# Side chains at a minibinder interface with ribonuclease P protein

The target was the ribonuclease P protein component from a Gammaproteobacteria bacterium.

Target sequence: MPNSLHSQVSENPAGFPKNARLLTAHQYSRVFANAKAFRDPLFTLLARTSEADSARLGLVIAKKKVKLSVQRNRIKRVARESFRRERQQLPSLDIILIAGRGMDRADNSALSKAFKRQWHKMSSFYTHTPSSST

Starting minibinder sequence: SIEEEIEELERIIARIEYLLDILKEMAHELISEMFGEDPVSEERRRKLMKRYEVIADADDVLRRRLERVFKRLEEREEELEELEEQ

A model of the two together, with the target as the first chain:
Amino acid sequence: MPNSLHSQVSENPAGFPKNARLLTAHQYSRVFANAKAFRDPLFTLLARTSEADSARLGLVIAKKKVKLSVQRNRIKRVARESFRRERQQLPSLDIILIAGRGMDRADNSALSKAFKRQWHKMSSFYTHTPSSST
Amino acid sequence: SIEEEIEELERIIARIEYLLDILKEMAHELISEMFGEDPVSEERRRKLMKRYEVIADADDVLRRRLERVFKRLEEREEELEELEEQ
């Protein structure tokens, strides 16, 4: 049974396949070395352009930030679902979610809205829109 | 016996997987401190990153060992099947 430093088994392979996940410590280290931070009051996203053909997501939810496992699992589900919906529209980025204090007190709607705002900011930052002048 | 060896290999796999889970938890705490909402000095971040790298190296070692143990398990399972066919 394969394990990675940052792996988590997901039962929904159609929505979060292996190629959509950051798995290894090496993959995470590459992001850390030259990341752009996208900050929210509830979390931080680190992003770096990926060598893969599509966006990949890694999740860091420390017990110091979210004590209860049921809440960590809820946050993982909401983050993955939000990412799944936006993935085709994102540039090919390697993205790491880092949970902040109080993230577990936000409900699913608030989390989804916050994630969606950040996906759009990432897309805008990394995507060059041709100058239309029109 | 082959069966006893298979059981021992399965126990080793479970132990390695347990250790890998511990390394993951440690890595998450380090990353959260280095890049979370609270500012850290460059000196502190460097020290935390060195600890993360030690964890990453340990993970690599354990995964290489895990791969070897899985391969040995597969070989023993094949040998047991051949004996049962006789």

All structures and changes in binding described here were computed, not measured.

## The two helices and their connecting loop

Candidate 1 changed the binder's lysine 24 to isoleucine, aspartate 38 to leucine, tyrosine 52 to phenylalanine and arginine 63 to phenylalanine. Lys24, in helix 1, lay near the like-charged target Lys76, and loop residue Asp38 formed a salt bridge with target Arg101. In helix 2, Tyr52 rested on target Phe32 and hydrogen-bonded to the backbone of target Ala25, while Arg63 had no steady partner. Predicted binding was far weaker, and no reliable complex emerged. The lost salt bridge may have contributed, but no swap could be singled out.

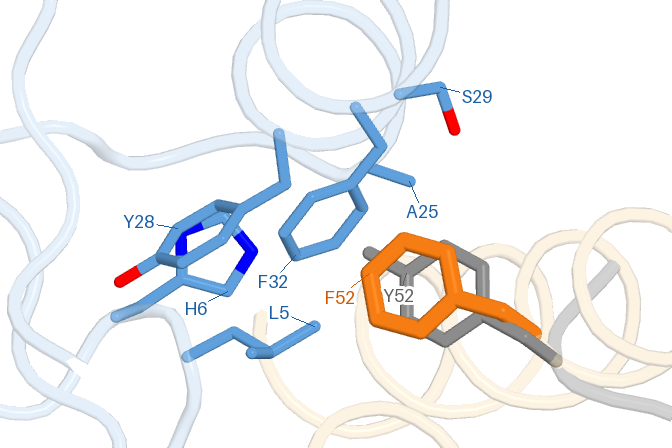
Tyrosine 52 to phenylalanine near target Ala25 and Phe32, with the old side chain gray, the new one orange and target residues blue. Here and below, any dashes link polar atoms that lie close in one sampled model; the text counts only contacts that most of the models share.

Candidate 2 returned to the starting design and changed phenylalanine 70 to glutamate, at a helix 2 position with no steady target contact. Predicted binding was about the same. Glu70 also found no partner, which probably explained the tolerance, although binder Phe35 lost contact with target Ile98.

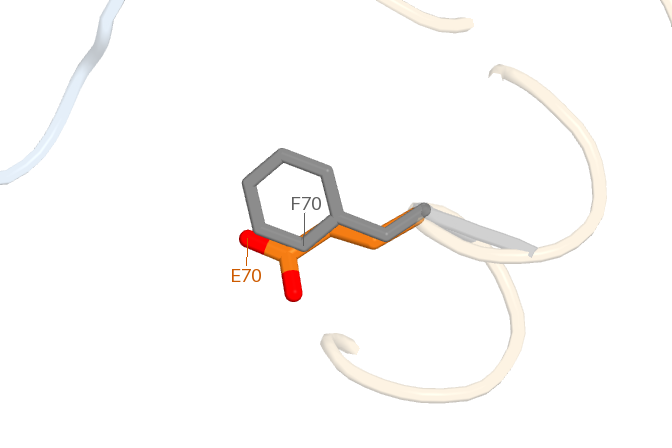
Phenylalanine 70 to glutamate, with the old binder overlaid on the new pose and no target residue close enough to draw.

Candidate 3 altered helix 2: methionine 49 to isoleucine, tyrosine 52 to leucine, aspartate 59 to methionine and arginine 63 to histidine. Met49 and Tyr52 both lay against target Phe32, while the other two lacked steady contacts. The calculation strongly disfavored it and could not place it with confidence. Branched aliphatic side chains may have fitted the Phe32 ring poorly.

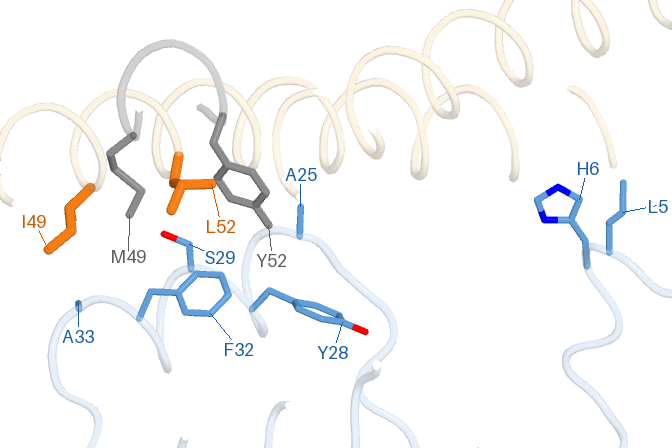
Tyrosine 52 to leucine and methionine 49 to isoleucine, near target Ala25, Tyr28 and Phe32.

Candidate 4 combined glutamate 17 to serine, leucine 23 to methionine, glutamate 29 to valine and glutamate 37 to arginine. The first two, in helix 1, had no regular partners. Glu29 lay against target Ala62 and Lys64 and hydrogen-bonded to the target backbone at Lys63 and Lys64. Loop residue Glu37 formed salt bridges with target Lys65 and Arg101. This was a much poorer predicted binder, with no dependable pose. Arginine facing positive charges was a plausible cause, as was valine's inability to make side-chain hydrogen bonds.

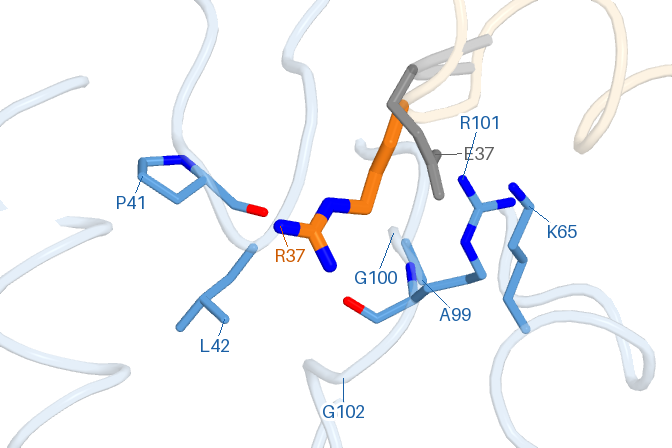
Glutamate 37 to arginine, overlaid on the earlier design's pose, near target Lys65 and Arg101.

In candidate 5, the swaps were glutamate 29 to glutamine, aspartate 38 to serine, tyrosine 52 to arginine and phenylalanine 70 to leucine. The first three residues had engaged the target's Lys63 backbone, Arg101 and Phe32, respectively. Predicted binding fell sharply, leaving the pose uncertain. Trading two acids for neutral residues while adding a base probably suited this lysine- and arginine-rich site badly.

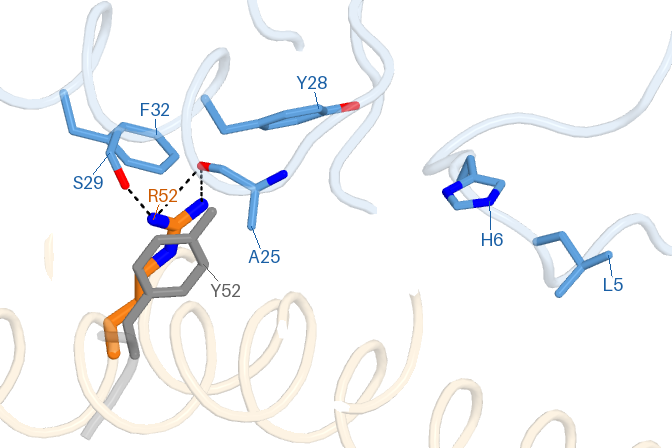
Tyrosine 52 to arginine, near target Ala25, Ser29 and Phe32.

Candidate 6 carried lysine 24 to phenylalanine, histidine 28 to lysine, glutamate 29 to proline and aspartate 38 to serine. His28 had rested on target Val60, and the others had been near target Lys76, Lys63 and Arg101, respectively. It was heavily disfavored by the calculation, which found no convincing arrangement. Proline may have distorted helix 1, and the same two acids were again missing.

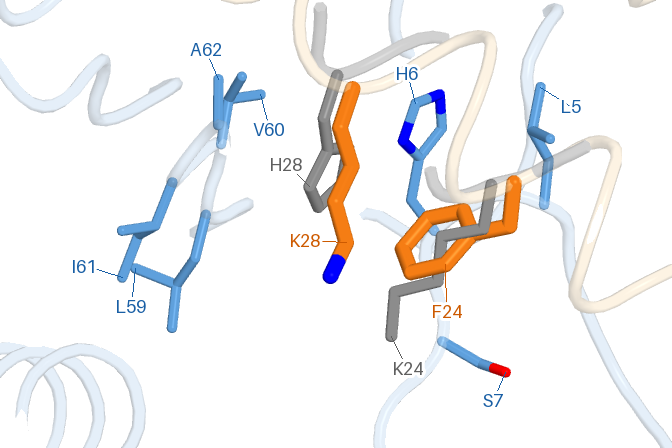
Histidine 28 to lysine and lysine 24 to phenylalanine, overlaid on the earlier design's pose, near target Leu59, Val60 and Ala62.

## Around target Ala25 and Phe32

The starting design was still the best design so far. Candidate 7 changed only aspartate 59 to histidine, where the aspartate had no steady target contact. Predicted binding was weaker. His59 made none either, so contacts did not explain the result.

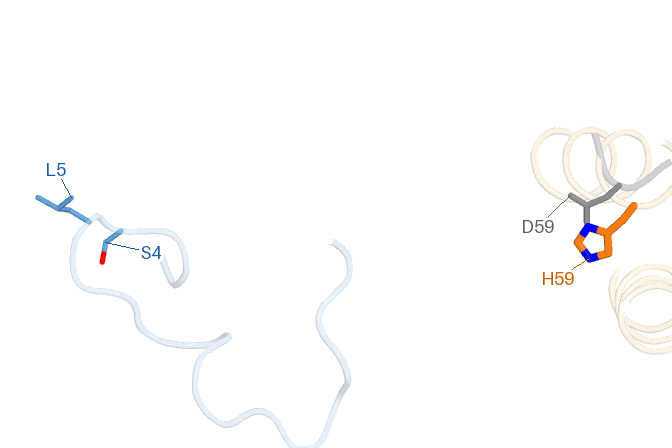
Aspartate 59 to histidine, near target Ser4 and Leu5.

Candidate 8 changed tyrosine 52 to leucine alone, replacing the residue that touched target Phe32 and the Ala25 backbone. It was a far poorer predicted binder and had no trustworthy pose. Leucine is hydrophobic but lacks both the flat ring and the hydroxyl, suggesting that at least one mattered. This swap could have been enough to account for candidate 3.

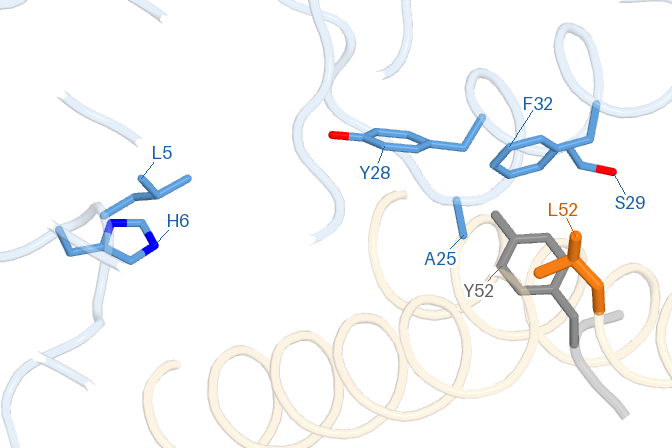
Tyrosine 52 to leucine, near target Ala25, Tyr28 and Phe32.

Candidate 9 combined histidine 28 to asparagine, tyrosine 52 to phenylalanine, valine 54 to lysine and alanine 56 to lysine. His28 had touched target Val60, and Tyr52 target Ala25 and Phe32. In helix 2, Val54 had no steady partner and Ala56 only grazed target Ala25. Predicted binding was stronger, and all four swaps were carried forward.

The binder settled into a shifted pose. Asn28 stayed on target Val60, Phe52 lay against target Ala25, Ser29 and Phe32, Lys56 reached target Ala25 and His26, and Lys54 remained free. Binder Lys24 and Asp59 gained hydrogen bonds to the backbone of target Leu59 and Ala25, respectively, while the binder's Phe35 and Glu37 lost some packing. No single swap could be credited, but position 52 seemed to need its ring more than its hydroxyl. Candidate 1 shared Phe52, so its result probably depended on its other swaps.

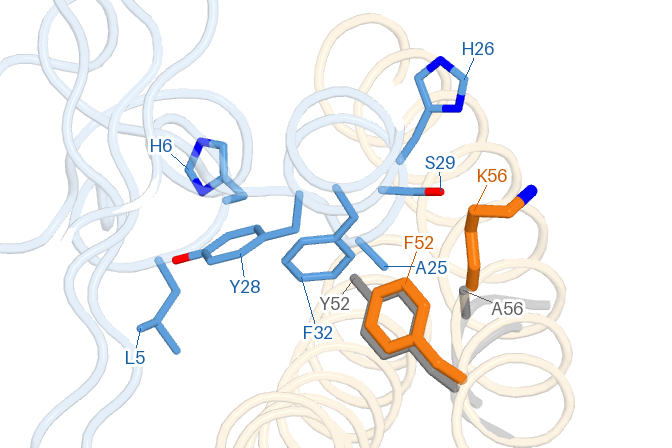
Tyrosine 52 to phenylalanine and alanine 56 to lysine, near target Ala25, His26, Ser29 and Phe32.

Candidate 10 changed alanine 27 to methionine in helix 1, where the alanine had no steady target contact. The calculation favored it, and it became the best design so far. Met27 nestled against target Ala25 and Tyr28, and binder Lys24 and Ile31 now also touched Tyr28. The long, flexible, nonpolar side chain probably filled space that alanine had left empty.

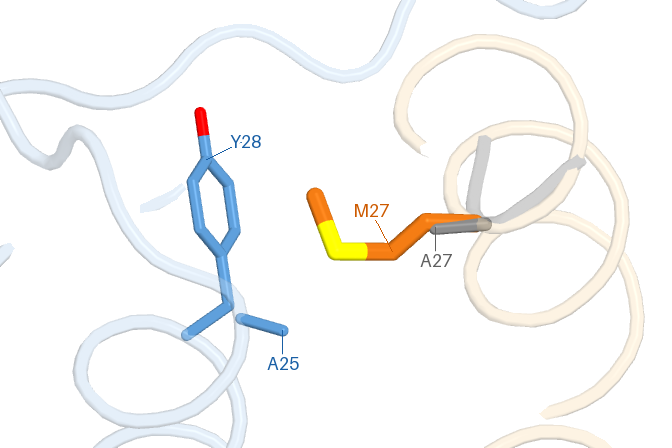
Alanine 27 to methionine, beside target Ala25 and Tyr28.

Candidate 11 changed aspartate 59 to asparagine. By now Asp59 lay against target Ala25 and hydrogen-bonded to its backbone. Predicted binding was much weaker. Asn59 held no steady contact, binder Lys24 lost target Tyr28 and Leu59, and binder Glu25 exchanged its salt bridge with target Lys63 for a backbone hydrogen bond. Some new packing by helix 1 did not compensate. The two side chains are similar in size, so the charged carboxylate, a stronger hydrogen-bond acceptor, was probably what counted.

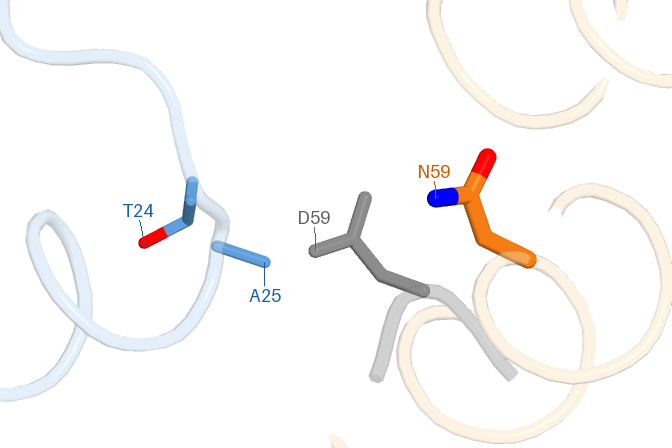
Aspartate 59 to asparagine, near target Thr24 and Ala25.

## The target's strands and the interface rim

Candidate 12, again built on candidate 10, changed asparagine 28 to serine at the contact with target Val60. Predicted binding was essentially unchanged, and the swap was not kept. Ser28 only brushed target Leu59, Val60 and Ala62, suggesting that close packing here contributed little.

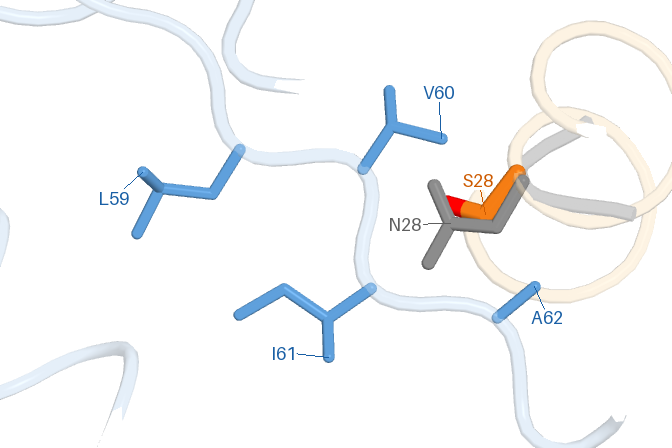
Asparagine 28 to serine, near target Leu59, Val60 and Ala62.

Candidate 13 combined glycine 36 to tyrosine, glutamate 37 to glutamine, phenylalanine 70 to leucine and glutamate 74 to aspartate. In the loop, Gly36 skimmed target Arg39 and Ile98, and Glu37 paired with target Lys65 and Arg101. In helix 2, Phe70 now rested on target Leu5, and Glu74 grazed target Asn3. The result was a much poorer predicted binder.

The pose moved. Tyr36 reached target Lys65, Gly100 and the Arg101 backbone, but Gln37 merely brushed target Arg39, and Leu70 and Asp74 had no steady partners. Binder Asp38 also lost target Arg101. The new packing may have been a poor exchange for the loop's salt bridges, though the helix 2 swaps could also have contributed.

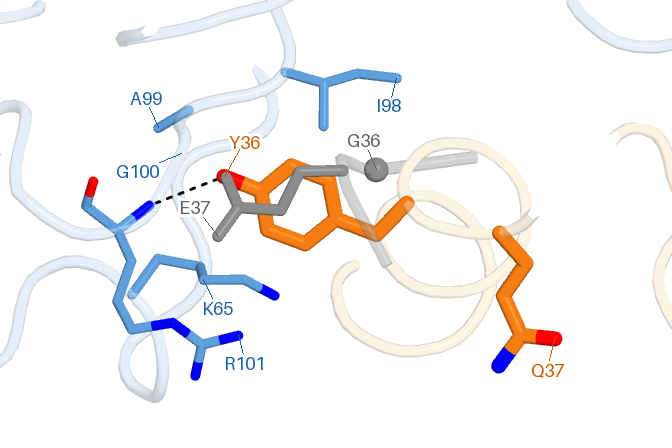
Glycine 36 to tyrosine and glutamate 37 to glutamine, near target Lys65, Gly100 and Arg101.

Candidate 14 changed aspartate 57 to glutamate, at a helix 2 position without a steady partner. The calculation showed no clear preference, and the swap was dropped. Glu57 kept the charge and likewise stayed clear of the target.

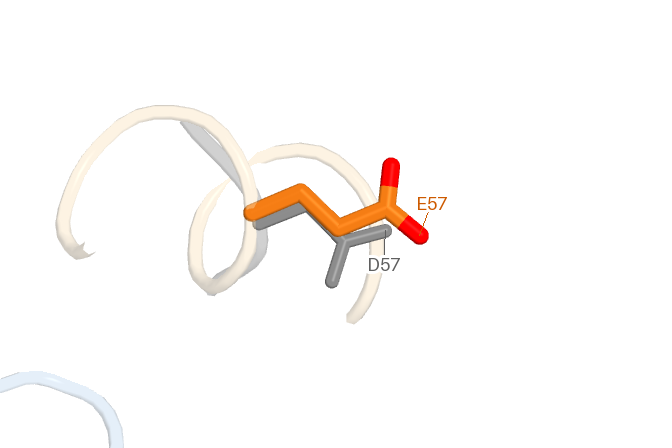
Aspartate 57 to glutamate, with no target residue close enough to draw.

Candidate 15 changed glutamate 74 to leucine, replacing a residue that only just reached target Asn3. Predicted binding weakened greatly. Leu74 had no steady contact and the pose shifted, separating binder Lys24 from target Tyr28 and Leu59 and breaking the salt bridge from binder Glu25 to target Lys63. The local contacts did not explain so large an effect.

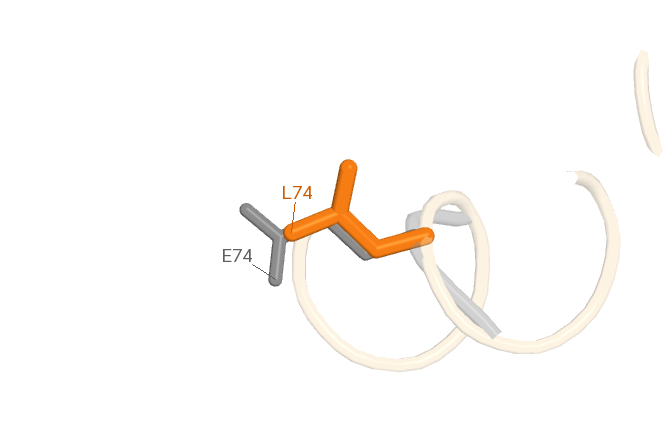
Glutamate 74 to leucine, with the old binder overlaid on the new pose and no target residue close enough to draw.

Candidate 16 brought together glutamate 29 to glutamine, serine 32 to methionine, aspartate 38 to tryptophan and aspartate 59 to tryptophan. Ser32, in helix 1, lightly touched target residues including Val60, Lys65 and Ile98. The three acids engaged the target's Lys63 backbone, Arg101 and Ala25 backbone, respectively. It was strongly disfavored by the calculation, with no credible complex. Both the lost carboxylates and the added bulk were plausible causes.

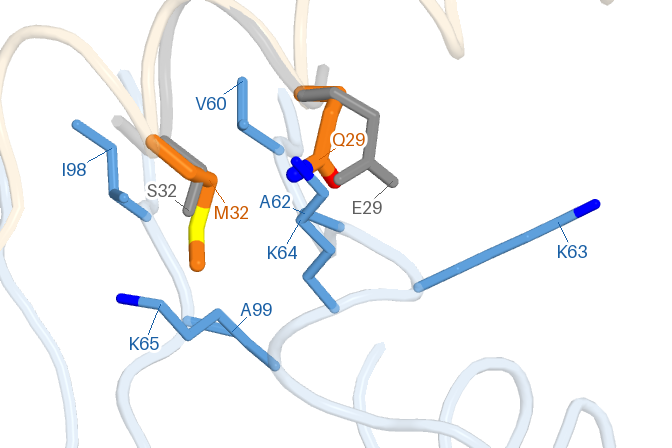
Serine 32 to methionine and glutamate 29 to glutamine, overlaid on the earlier design's pose, near target Val60, Lys63 and Lys65.

Candidate 17 changed glutamate 17 to glutamine, at a helix 1 position with no steady target contact. Predicted binding was weaker. Gln17 also had no partner, and binder Lys24 slipped off target Tyr28. Longer-range attraction to the basic target may have diminished, but direct contacts offered little explanation.

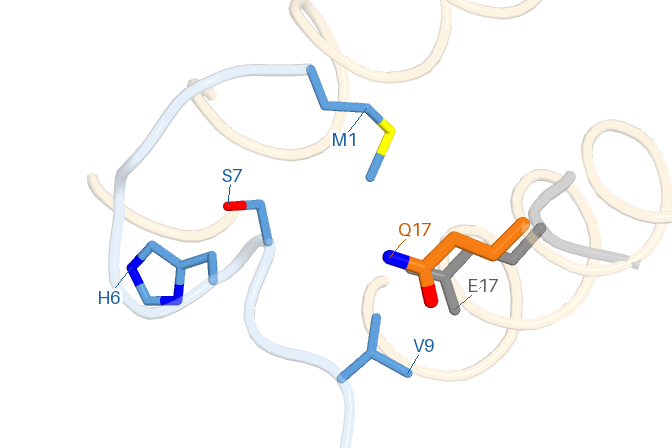
Glutamate 17 to glutamine, near target Met1, His6 and Ser7.

## The interface as a whole

Candidate 10 was the best overall, a better predicted binder than the start, with a confidently modelled interface. It carried alanine 27 to methionine, histidine 28 to asparagine, tyrosine 52 to phenylalanine, valine 54 to lysine and alanine 56 to lysine.

Final sequence: SIEEEIEELERIIARIEYLLDILKEMMNELISEMFGEDPVSEERRRKLMKRFEKIKDADDVLRRRLERVFKRLEEREEELEELEEQ

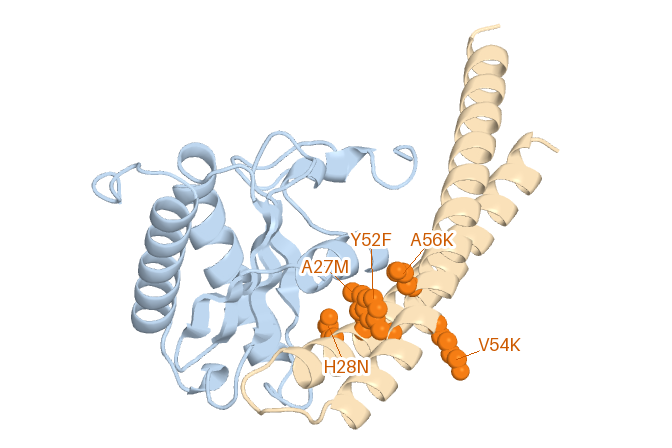
The final complex, with the target pale blue, the binder pale orange and side chains that differ from the start shown as orange spheres.

The predictions favored a nonpolar center, with binder Ile31, Phe35, Met49 and an aromatic ring at position 52 gathered around target Phe32, and Met27 against target Ala25 and Tyr28. Binder Lys56 extended this patch to target His26, though its contribution was never isolated. Position 28 accepted either asparagine or serine.

Around that center, the favored design placed acids against positive charges and backbone groups. Binder Glu25 and Glu29 engaged target Lys63, Glu37 and Asp38 engaged target Arg101, and Asp59 held the backbone of target Ala25. The evidence was most direct for Asp59, since the other four were changed only in combination or not at all.

The predictions argued against leucine at binder position 52 and against removing acids, even at positions 17 and 74, which made little or no contact with the target.